# Fitting a minibinder to the strands and loops of a DUF995 protein

This site on a DUF995 domain-containing protein from Alphaproteobacteria poses a mixed chemical problem. Aromatic and aliphatic side chains sit among polar groups, arginines and exposed backbone, so a binder has to cover greasy surface without stranding hydrogen-bonding groups away from water.

Target sequence: MISALAIALALAVQTPTAADLAPVFGNTLLSTYPDGRTAKAWLTPDGRFTGQGRQGVRNGGTWRVRDGKLCFSLRRPIIVPGAYCTPIVRGGIGTRWTATAFTGETITVELVAGR

Starting 72-residue binder: MTEEQKKTLAEAIRILDSVPDPGDSKQVVAAIKRVIKLAKKNGLPRKEYYNAIMHFVPGMPIEYDDSDVKDQ

Modelled complex:
């Protein structure tokens, strides 16, 4: 017997979509490294992003949502093959979480108001 | 990774972190090309040197997660 609660929970945990990124548009995804340097990303609803790397490198490309992950394909300043992804964390301005970089560094990510 | 691959990855990161003017895209592209050339010479796999490039360029905590394009 499948309870109404189990059905409701299954619907509530549906794979995140691009709509779950609505709070990101017009705002900044800020990544702060342990050494205090920051990287910034700005996503638009049309599936494009621009960014500024932790040393000021301007960059850009495309994004899409796949299997509940936010995935980036870099196109500027050089095209990097493949997609590079991070789990979607839902929430509005001020949402903070941590992620582990491929180097093992713990990165703090925050959704910050404005560009 | 072997010790030589670890040394190569560390050197790749140093090259990327040592770009004199990261606001100048020509210098950034030149550093990326140096890293790719060094990585290929020393047997550092594509996954590792592209992860280093993505760590430097956009700098988000993202990982390769798509097999639509083969890593060779």
């Amino acid at each position: 017997m499948i309870s109404a609660l189990a059905i409701a929970l299954a619907l509530a945990v549906q794979t995140p979509t691009a709509a779950d990124l609505a709070p990101v548009f017009g705002n900044t995804l800020l990544s702060t490294y342990p050494d205090g340097r920051t990287a910034k990303a700005w996503l638009t609803p049309d599936g494009r992003f621009t960014g500024q790397g932790r040393q000021g490198v301007r960059n850009g490309g495309t994004w899409r949502v796949r299997d509940g992950k936010l995935c980036f394909s870099l196109r500027r300043p050089i095209i990097v093959p493949g997609a590079y992804c991070t789990p979607i964390v839902r929430g509005g301005i001020g949402t903070r979480w941590t992620a582990t970089a491929f180097t093992g560094e713990t990165i703090t990510v925050e959704l910050v108001a404005g560009r | 990774m072997t010790e030589e691959q670890k040394k190569t990855l560390a050197e790749a990161i140093r090259i990327l972190d040592s770009v004199p003017d990261p606001g100048d895209s020509k210098q950034v592209v030149a550093a990326i090309k140096r890293v790719i050339k060094l990585a290929k010479k020393n047997g550092l796999p594509r996954k590792e040197y592209y992860n280093a490039i993505m760590h430097f360029v956009p700098g988000m905590p993202i990982e390769y997660d798509d097999s639509d394009v083969k890593d060779q």

The structures and outcomes below are a model's predictions, and none is a laboratory measurement. Each candidate adds its swaps to the running best, which is initially the starting binder.

## The helices and their adjoining loops

On the matter of L16H + D68N, predicted binding suffers. Binder position 16, in the first helix, only grazes target Gln55 either way. In the binder's tail, neutral Asn68 gives up the salt bridge that Asp68 makes with target Arg66, but the loss cannot be assigned to that swap alone.

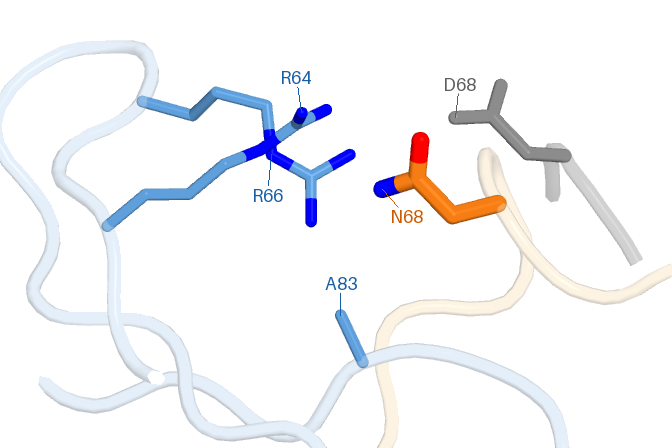
D68N beside target Arg64, Arg66 and Ala83, with the old side chain gray, the new one orange and target residues blue. Here and below, any dashes link polar atoms that lie close in one sampled model; the description keeps to bonds found in a majority of the models.

What F56R + D66E does to modeled binding is leave it about as is, so neither swap is kept. In the binder's third helix, Phe56 rests against target Gln55 and Val57. Arginine trades that packing for a salt bridge to target Glu105 while approaching the like charge of target Arg54, effects that may cancel. Binder position 66 has no consistent partner in either form.

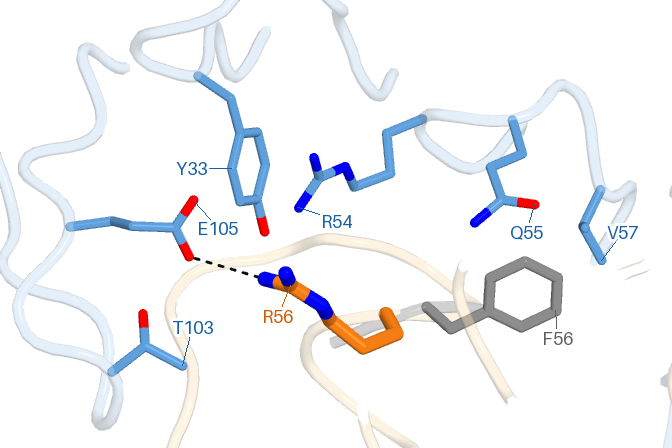
F56R with target Arg54, Gln55, Val57 and Glu105.

The modeled complex suggests that M60K, versus the running best, loosens binding. Met60, in the binder loop after the third helix, lies against target Ala41 and Phe72, and lysine retains only the Phe72 contact. A charged tip is probably costly in this partly nonpolar spot.

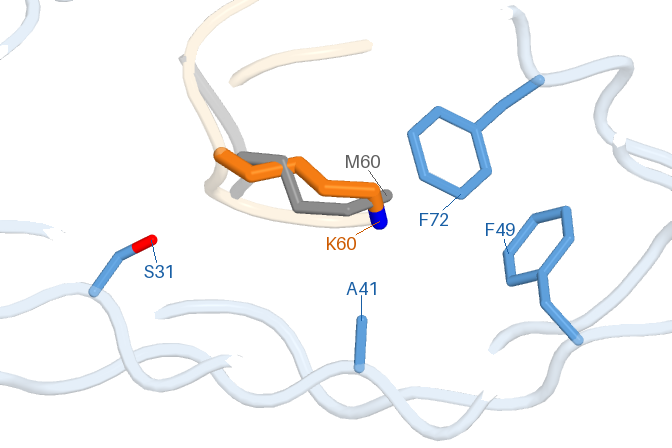
M60K among target Ser31, Ala41, Phe49 and Phe72.

The predicted affinity of the G23R variant, set against the running best, comes out ahead. In the loop after the binder's first helix, Gly23 hardly reaches target Gly56, whereas arginine lies against it. Binder Val57 also gains contact with the target's own Val57. No new salt bridge appears, so extra covered surface is the likelier benefit. G23R is carried forward.

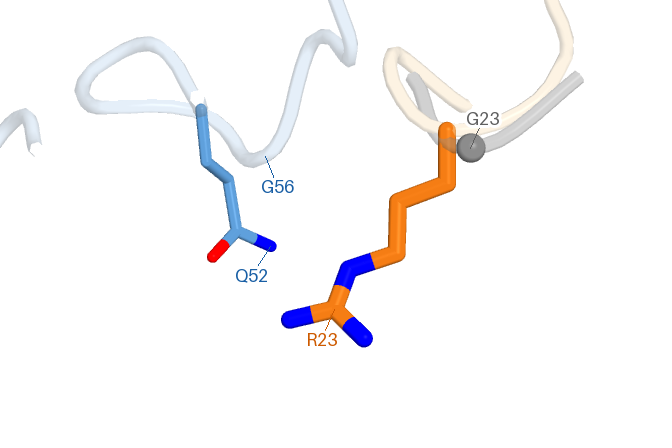
G23R near target Gln52 and Gly56.

As a result of P22K + F56L, predicted affinity decreases sharply. In the binder's loop, Lys22 keeps proline's contact with target Gln55, adds a hydrogen bond to it and reaches target Val57. Leu56 touches the same partners as phenylalanine. These contacts don't explain the drop, although binder Leu9, Met54 and His55 all lose packing elsewhere.

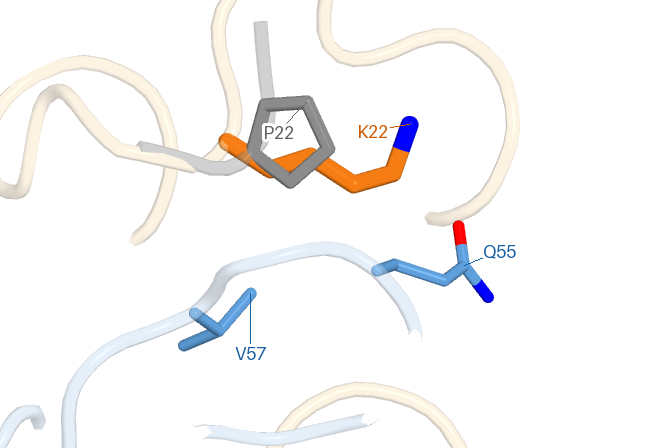
P22K beside target Gln55 and Val57.

For the binder in complex with the target, M60Q is predicted to be an affinity-enhancing change. Glutamine retains methionine's contacts with target Ala41 and Phe72 and adds hydrogen bonds to target Ser31 and the backbone of Ala39. The pocket seems to have a polar rim that a neutral amide can satisfy without the cost of burying lysine's charge. M60Q joins G23R in the running best.

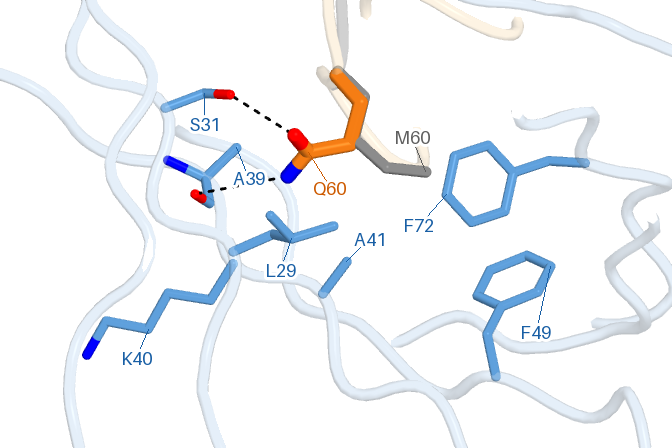
M60Q with target Ser31, Ala39, Ala41 and Phe72.

On the matter of F56D, computed binding suffers badly. The binder shifts its pose, and position 56 leaves target Val57 for Gly53 and Asn59. Neighboring binder His55 loses its hold on target Tyr33, Arg54 and Thr103. A short carboxylate probably cannot cover this surface as a ring can, or compensate through a salt bridge as arginine may.

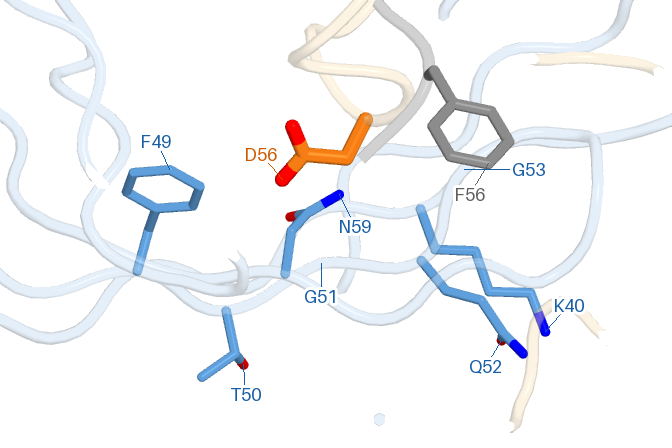
F56D near target Gln52, Gly53 and Asn59, with the old binder laid onto the new pose.

What A52V + D65E does to predicted binding is weaken it. Binder Val52, in the third helix, still meets target Phe102. In the tail, Glu65 preserves the salt bridge to target Lys69 and the backbone pairing with Ala83. Binder Gln60 slips off target Phe72, but the contacts offer no clear cause.

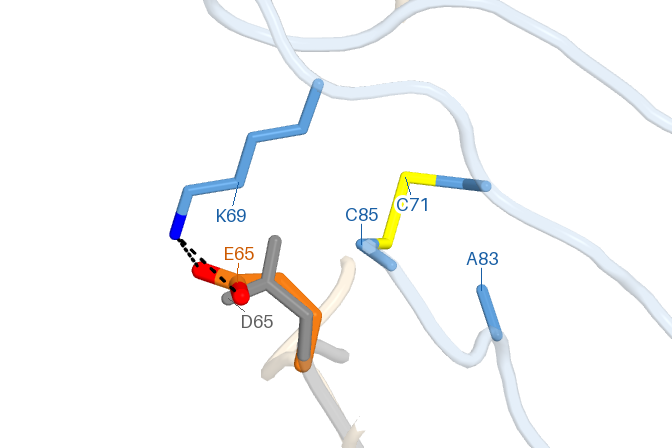
D65E with target Lys69, Ala83 and Cys85.

## Around the target's Phe102 loop

The modeled complex suggests that L9Q, versus the running best, greatly loosens binding. Leu9, in the binder's first helix, sits against target Phe102, which glutamine only brushes. Binder Ala52 loses that ring too. The leucine likely holds together a small hydrophobic cluster that an amide cannot maintain.

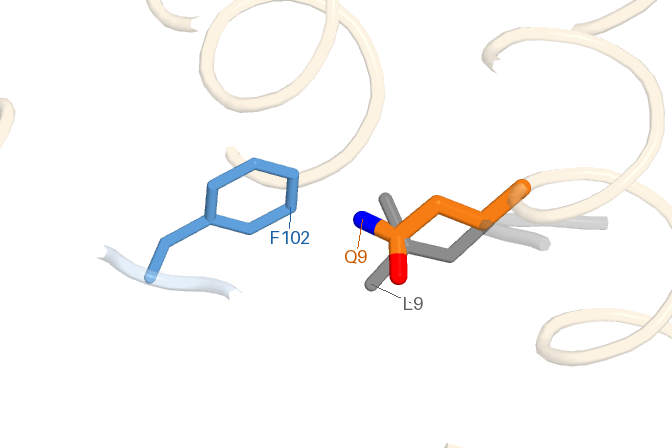
L9Q beside target Phe102.

The computed affinity of the R46N + H55Y variant, set against the running best, comes out behind. Both swaps lie in the binder's third helix, where position 46 loses only a glancing contact with target Pro81. Tyr55 keeps histidine's packing on target Tyr33, Phe102 and Thr103, still hydrogen-bonds to Arg54 and Glu105, and reaches Ala101. However, its backbone bond to target Arg54 goes, as does binder Ala52's contact with Phe102. The larger ring may crowd the site, though it is not tested alone.

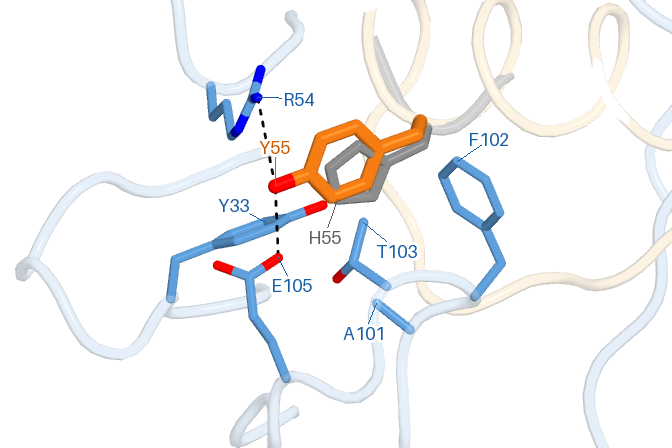
H55Y among target Tyr33, Arg54, Phe102, Thr103 and Glu105.

As a result of P22K + P61D, modeled affinity decreases steeply. Binder Lys22 again touches target Gln55 and Val57. Pro61, in the binder's tail, nestles against target Ala99 and Val109 and makes a backbone hydrogen bond to Thr86; aspartate abandons all of these for Thr100. Charge looks ill suited to that nonpolar patch, but P22K appears in both this and an earlier steep decline, so it may contribute.

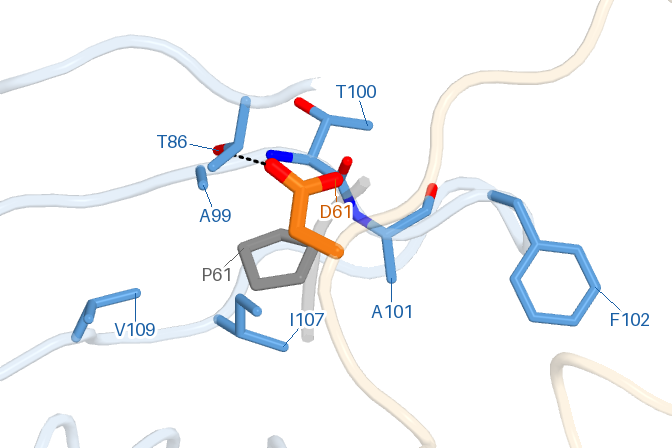
P61D with target Thr86, Ala99, Thr100 and Val109.

## The tail and the strand beside it

For the binder in complex with the target, E63L is predicted to be a strongly affinity-reducing change. Binder Glu63 pairs backbone to backbone with target Cys85 and touches Phe102. Leucine instead settles against target Pro87 and Ala99, and both that pairing and binder Pro61's bond to target Thr86 disappear. The greasy side chain may pull the tail out of register.

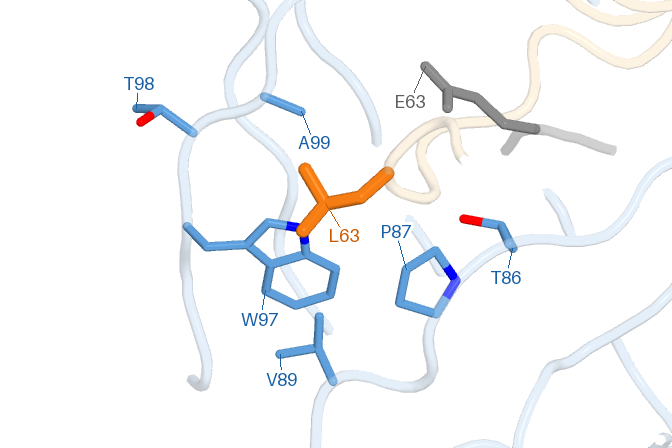
E63L near target Thr86, Pro87 and Ala99, with the old binder laid onto the new pose.

On the matter of D66Y + V69I, predicted binding is essentially unaffected, and the running best stands. Binder Tyr66 forfeits the salt bridge that Asp66 now makes with target Arg66, while Ile69 gains contact with target Pro81 and Gly82. Either these offset each other or this end of the tail matters little.

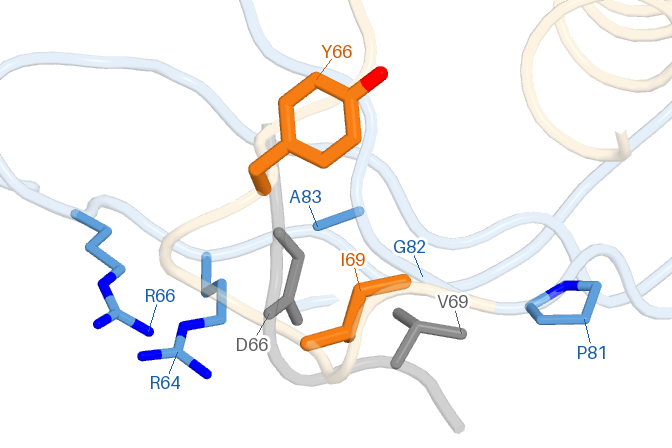
D66Y + V69I with target Arg64, Arg66, Pro81 and Gly82.

What Y64I does to computed binding is weaken it greatly. Both side chains touch target Tyr84, so the local contacts alone don't explain it. Binder Tyr50 loses Tyr84 as well, hinting that the flat ring at binder position 64 supports an aromatic cluster better than a branched chain does.

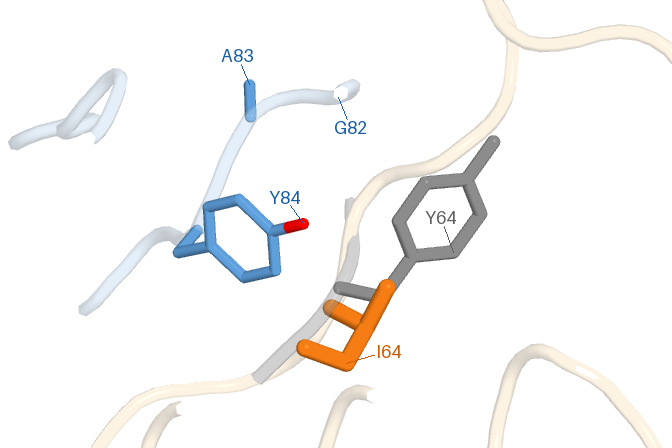
Y64I beside target Gly82, Ala83 and Tyr84.

The modeled complex suggests that F56Q + I62K, versus the running best, loosens binding severely. Binder Gln56 stays on target Val57 and gains hydrogen bonds to Gly53, Gln55 and Asn59. Binder Ile62 sits among target Phe72, Tyr84, Cys85 and Thr86, but lysine leaves them for Thr100 and Ala101. Losing this hydrophobic anchor is a plausible cause, though the swaps are not separated.

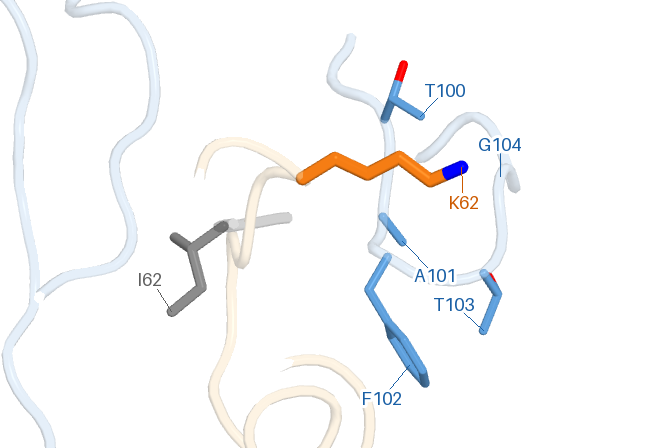
I62K near target Thr100, Ala101 and Phe102, with the old binder laid onto the new pose.

## The central pocket and the flanking first helix

The predicted affinity of the Q60P variant, set against the running best, comes out far behind. Binder Pro60 loses the hydrogen bonds to target Ser31 and Ala39 and the packing on Ala41 and Phe72, merely skimming Ser31 and Tyr33. It appears too short for the pocket and may also constrain the loop.

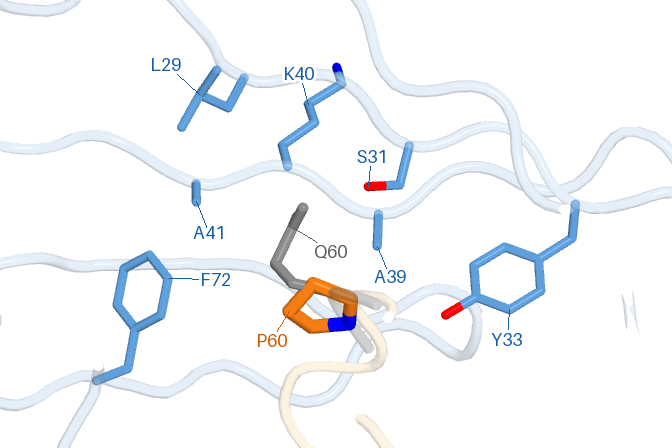
Q60P with target Ser31, Tyr33, Ala39, Ala41 and Phe72.

As a result of L16Q + E48K, expected affinity decreases. Binder position 16 still only grazes target Gln55, and position 48, in the third helix, loses a faint contact with target Phe102. Farther off, binder Asp65 loses its salt bridge to target Lys69. With so little direct contact, any effect is probably indirect.

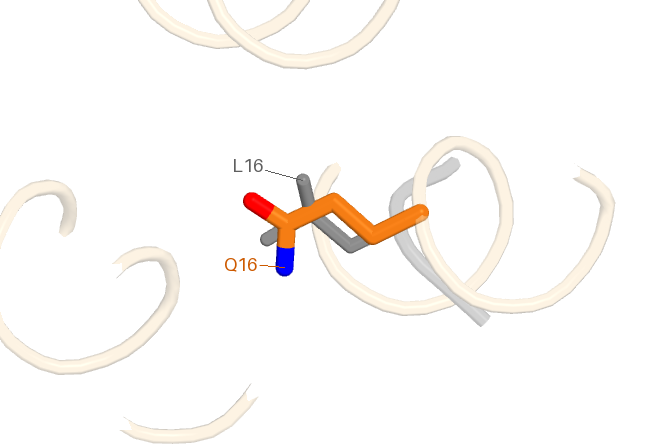
L16Q, with no target residue close enough to be drawn.

For the binder in complex with the target, L16H alone is predicted to be a strongly affinity-reducing change. The marginal contact with target Gln55 persists, yet binder Val57, Gln60 and Glu63 all lose packing. Every candidate that replaces Leu16 with a polar residue falls behind, so the leucine may support the binder's own fold.

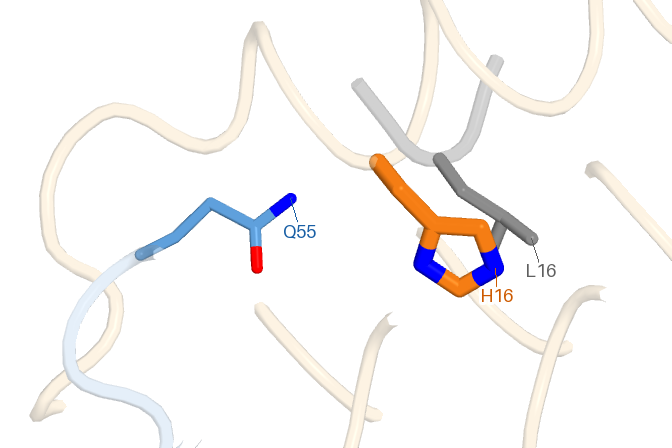
L16H beside target Gln55.

On the matter of P58M + E63D, predicted binding improves. At the end of the binder's third helix, Pro58 only skims the target, whereas methionine reaches target Phe49, Phe72 and Leu74. Binder Asp63 loses target Phe102 but, unlike leucine, preserves the backbone pairing with Cys85. Filling the hydrophobic pocket is the likelier source of the gain, although neither swap is isolated. Both are kept.

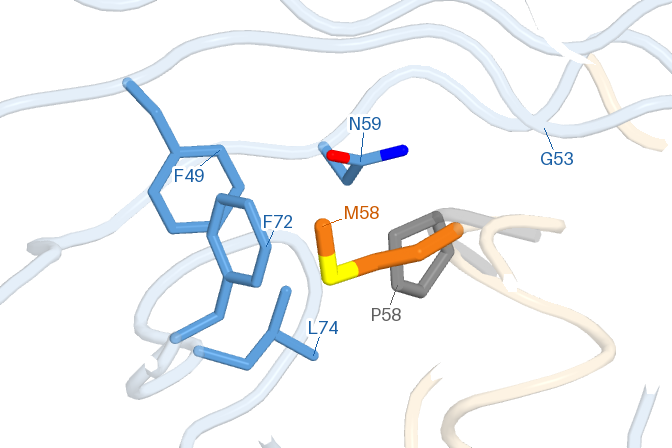
P58M with target Phe49, Phe72 and Leu74.

## What the target wants

The overall best is G23R + P58M + M60Q + E63D. Its modeled interface is confident, and its predicted binding is far better than that of the starting design.

Final binder: MTEEQKKTLAEAIRILDSVPDPRDSKQVVAAIKRVIKLAKKNGLPRKEYYNAIMHFVMGQPIDYDDSDVKDQ

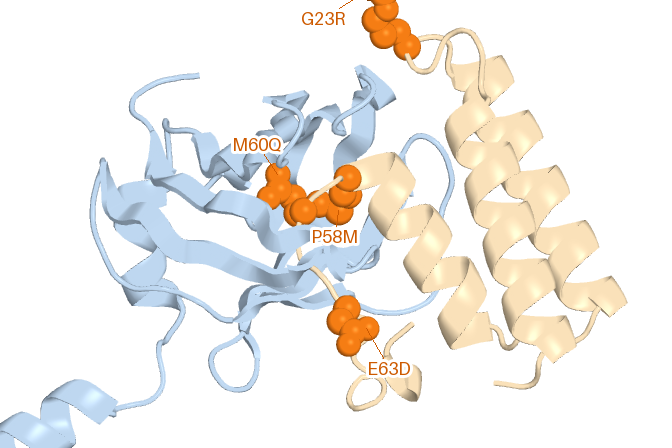
The whole final complex, with the target pale blue, the binder pale orange and side chains that differ from the start as orange spheres.

The predictions favor hydrophobic anchors with well-placed polar groups beside them. On the binder, that means Leu9 against target Phe102, Met58 against Phe49, Phe72 and Leu74, and Tyr64 against Tyr84. Binder Pro61 and Ile62 also occupy nonpolar patches, although their evidence, like that for Met58 and His55, comes from paired swaps. Binder position 60 does best with a neutral amide that reaches target Ser31 and Ala39, position 23 with arginine covering target Gly56, and position 56 with a large side chain. An acidic residue at binder position 63 is compatible with the tail's backbone pairing to target Cys85.

The predictions disfavor polar replacements for binder Leu9 or Leu16, aspartate at 56, lysine or proline at 60, leucine at 63 and, less certainly, charge at 22, 61 or 62. Extra salt bridges from the tail also appear in candidates that fall behind, so they seem a poor substitute for keeping the anchors seated and the backbone in register.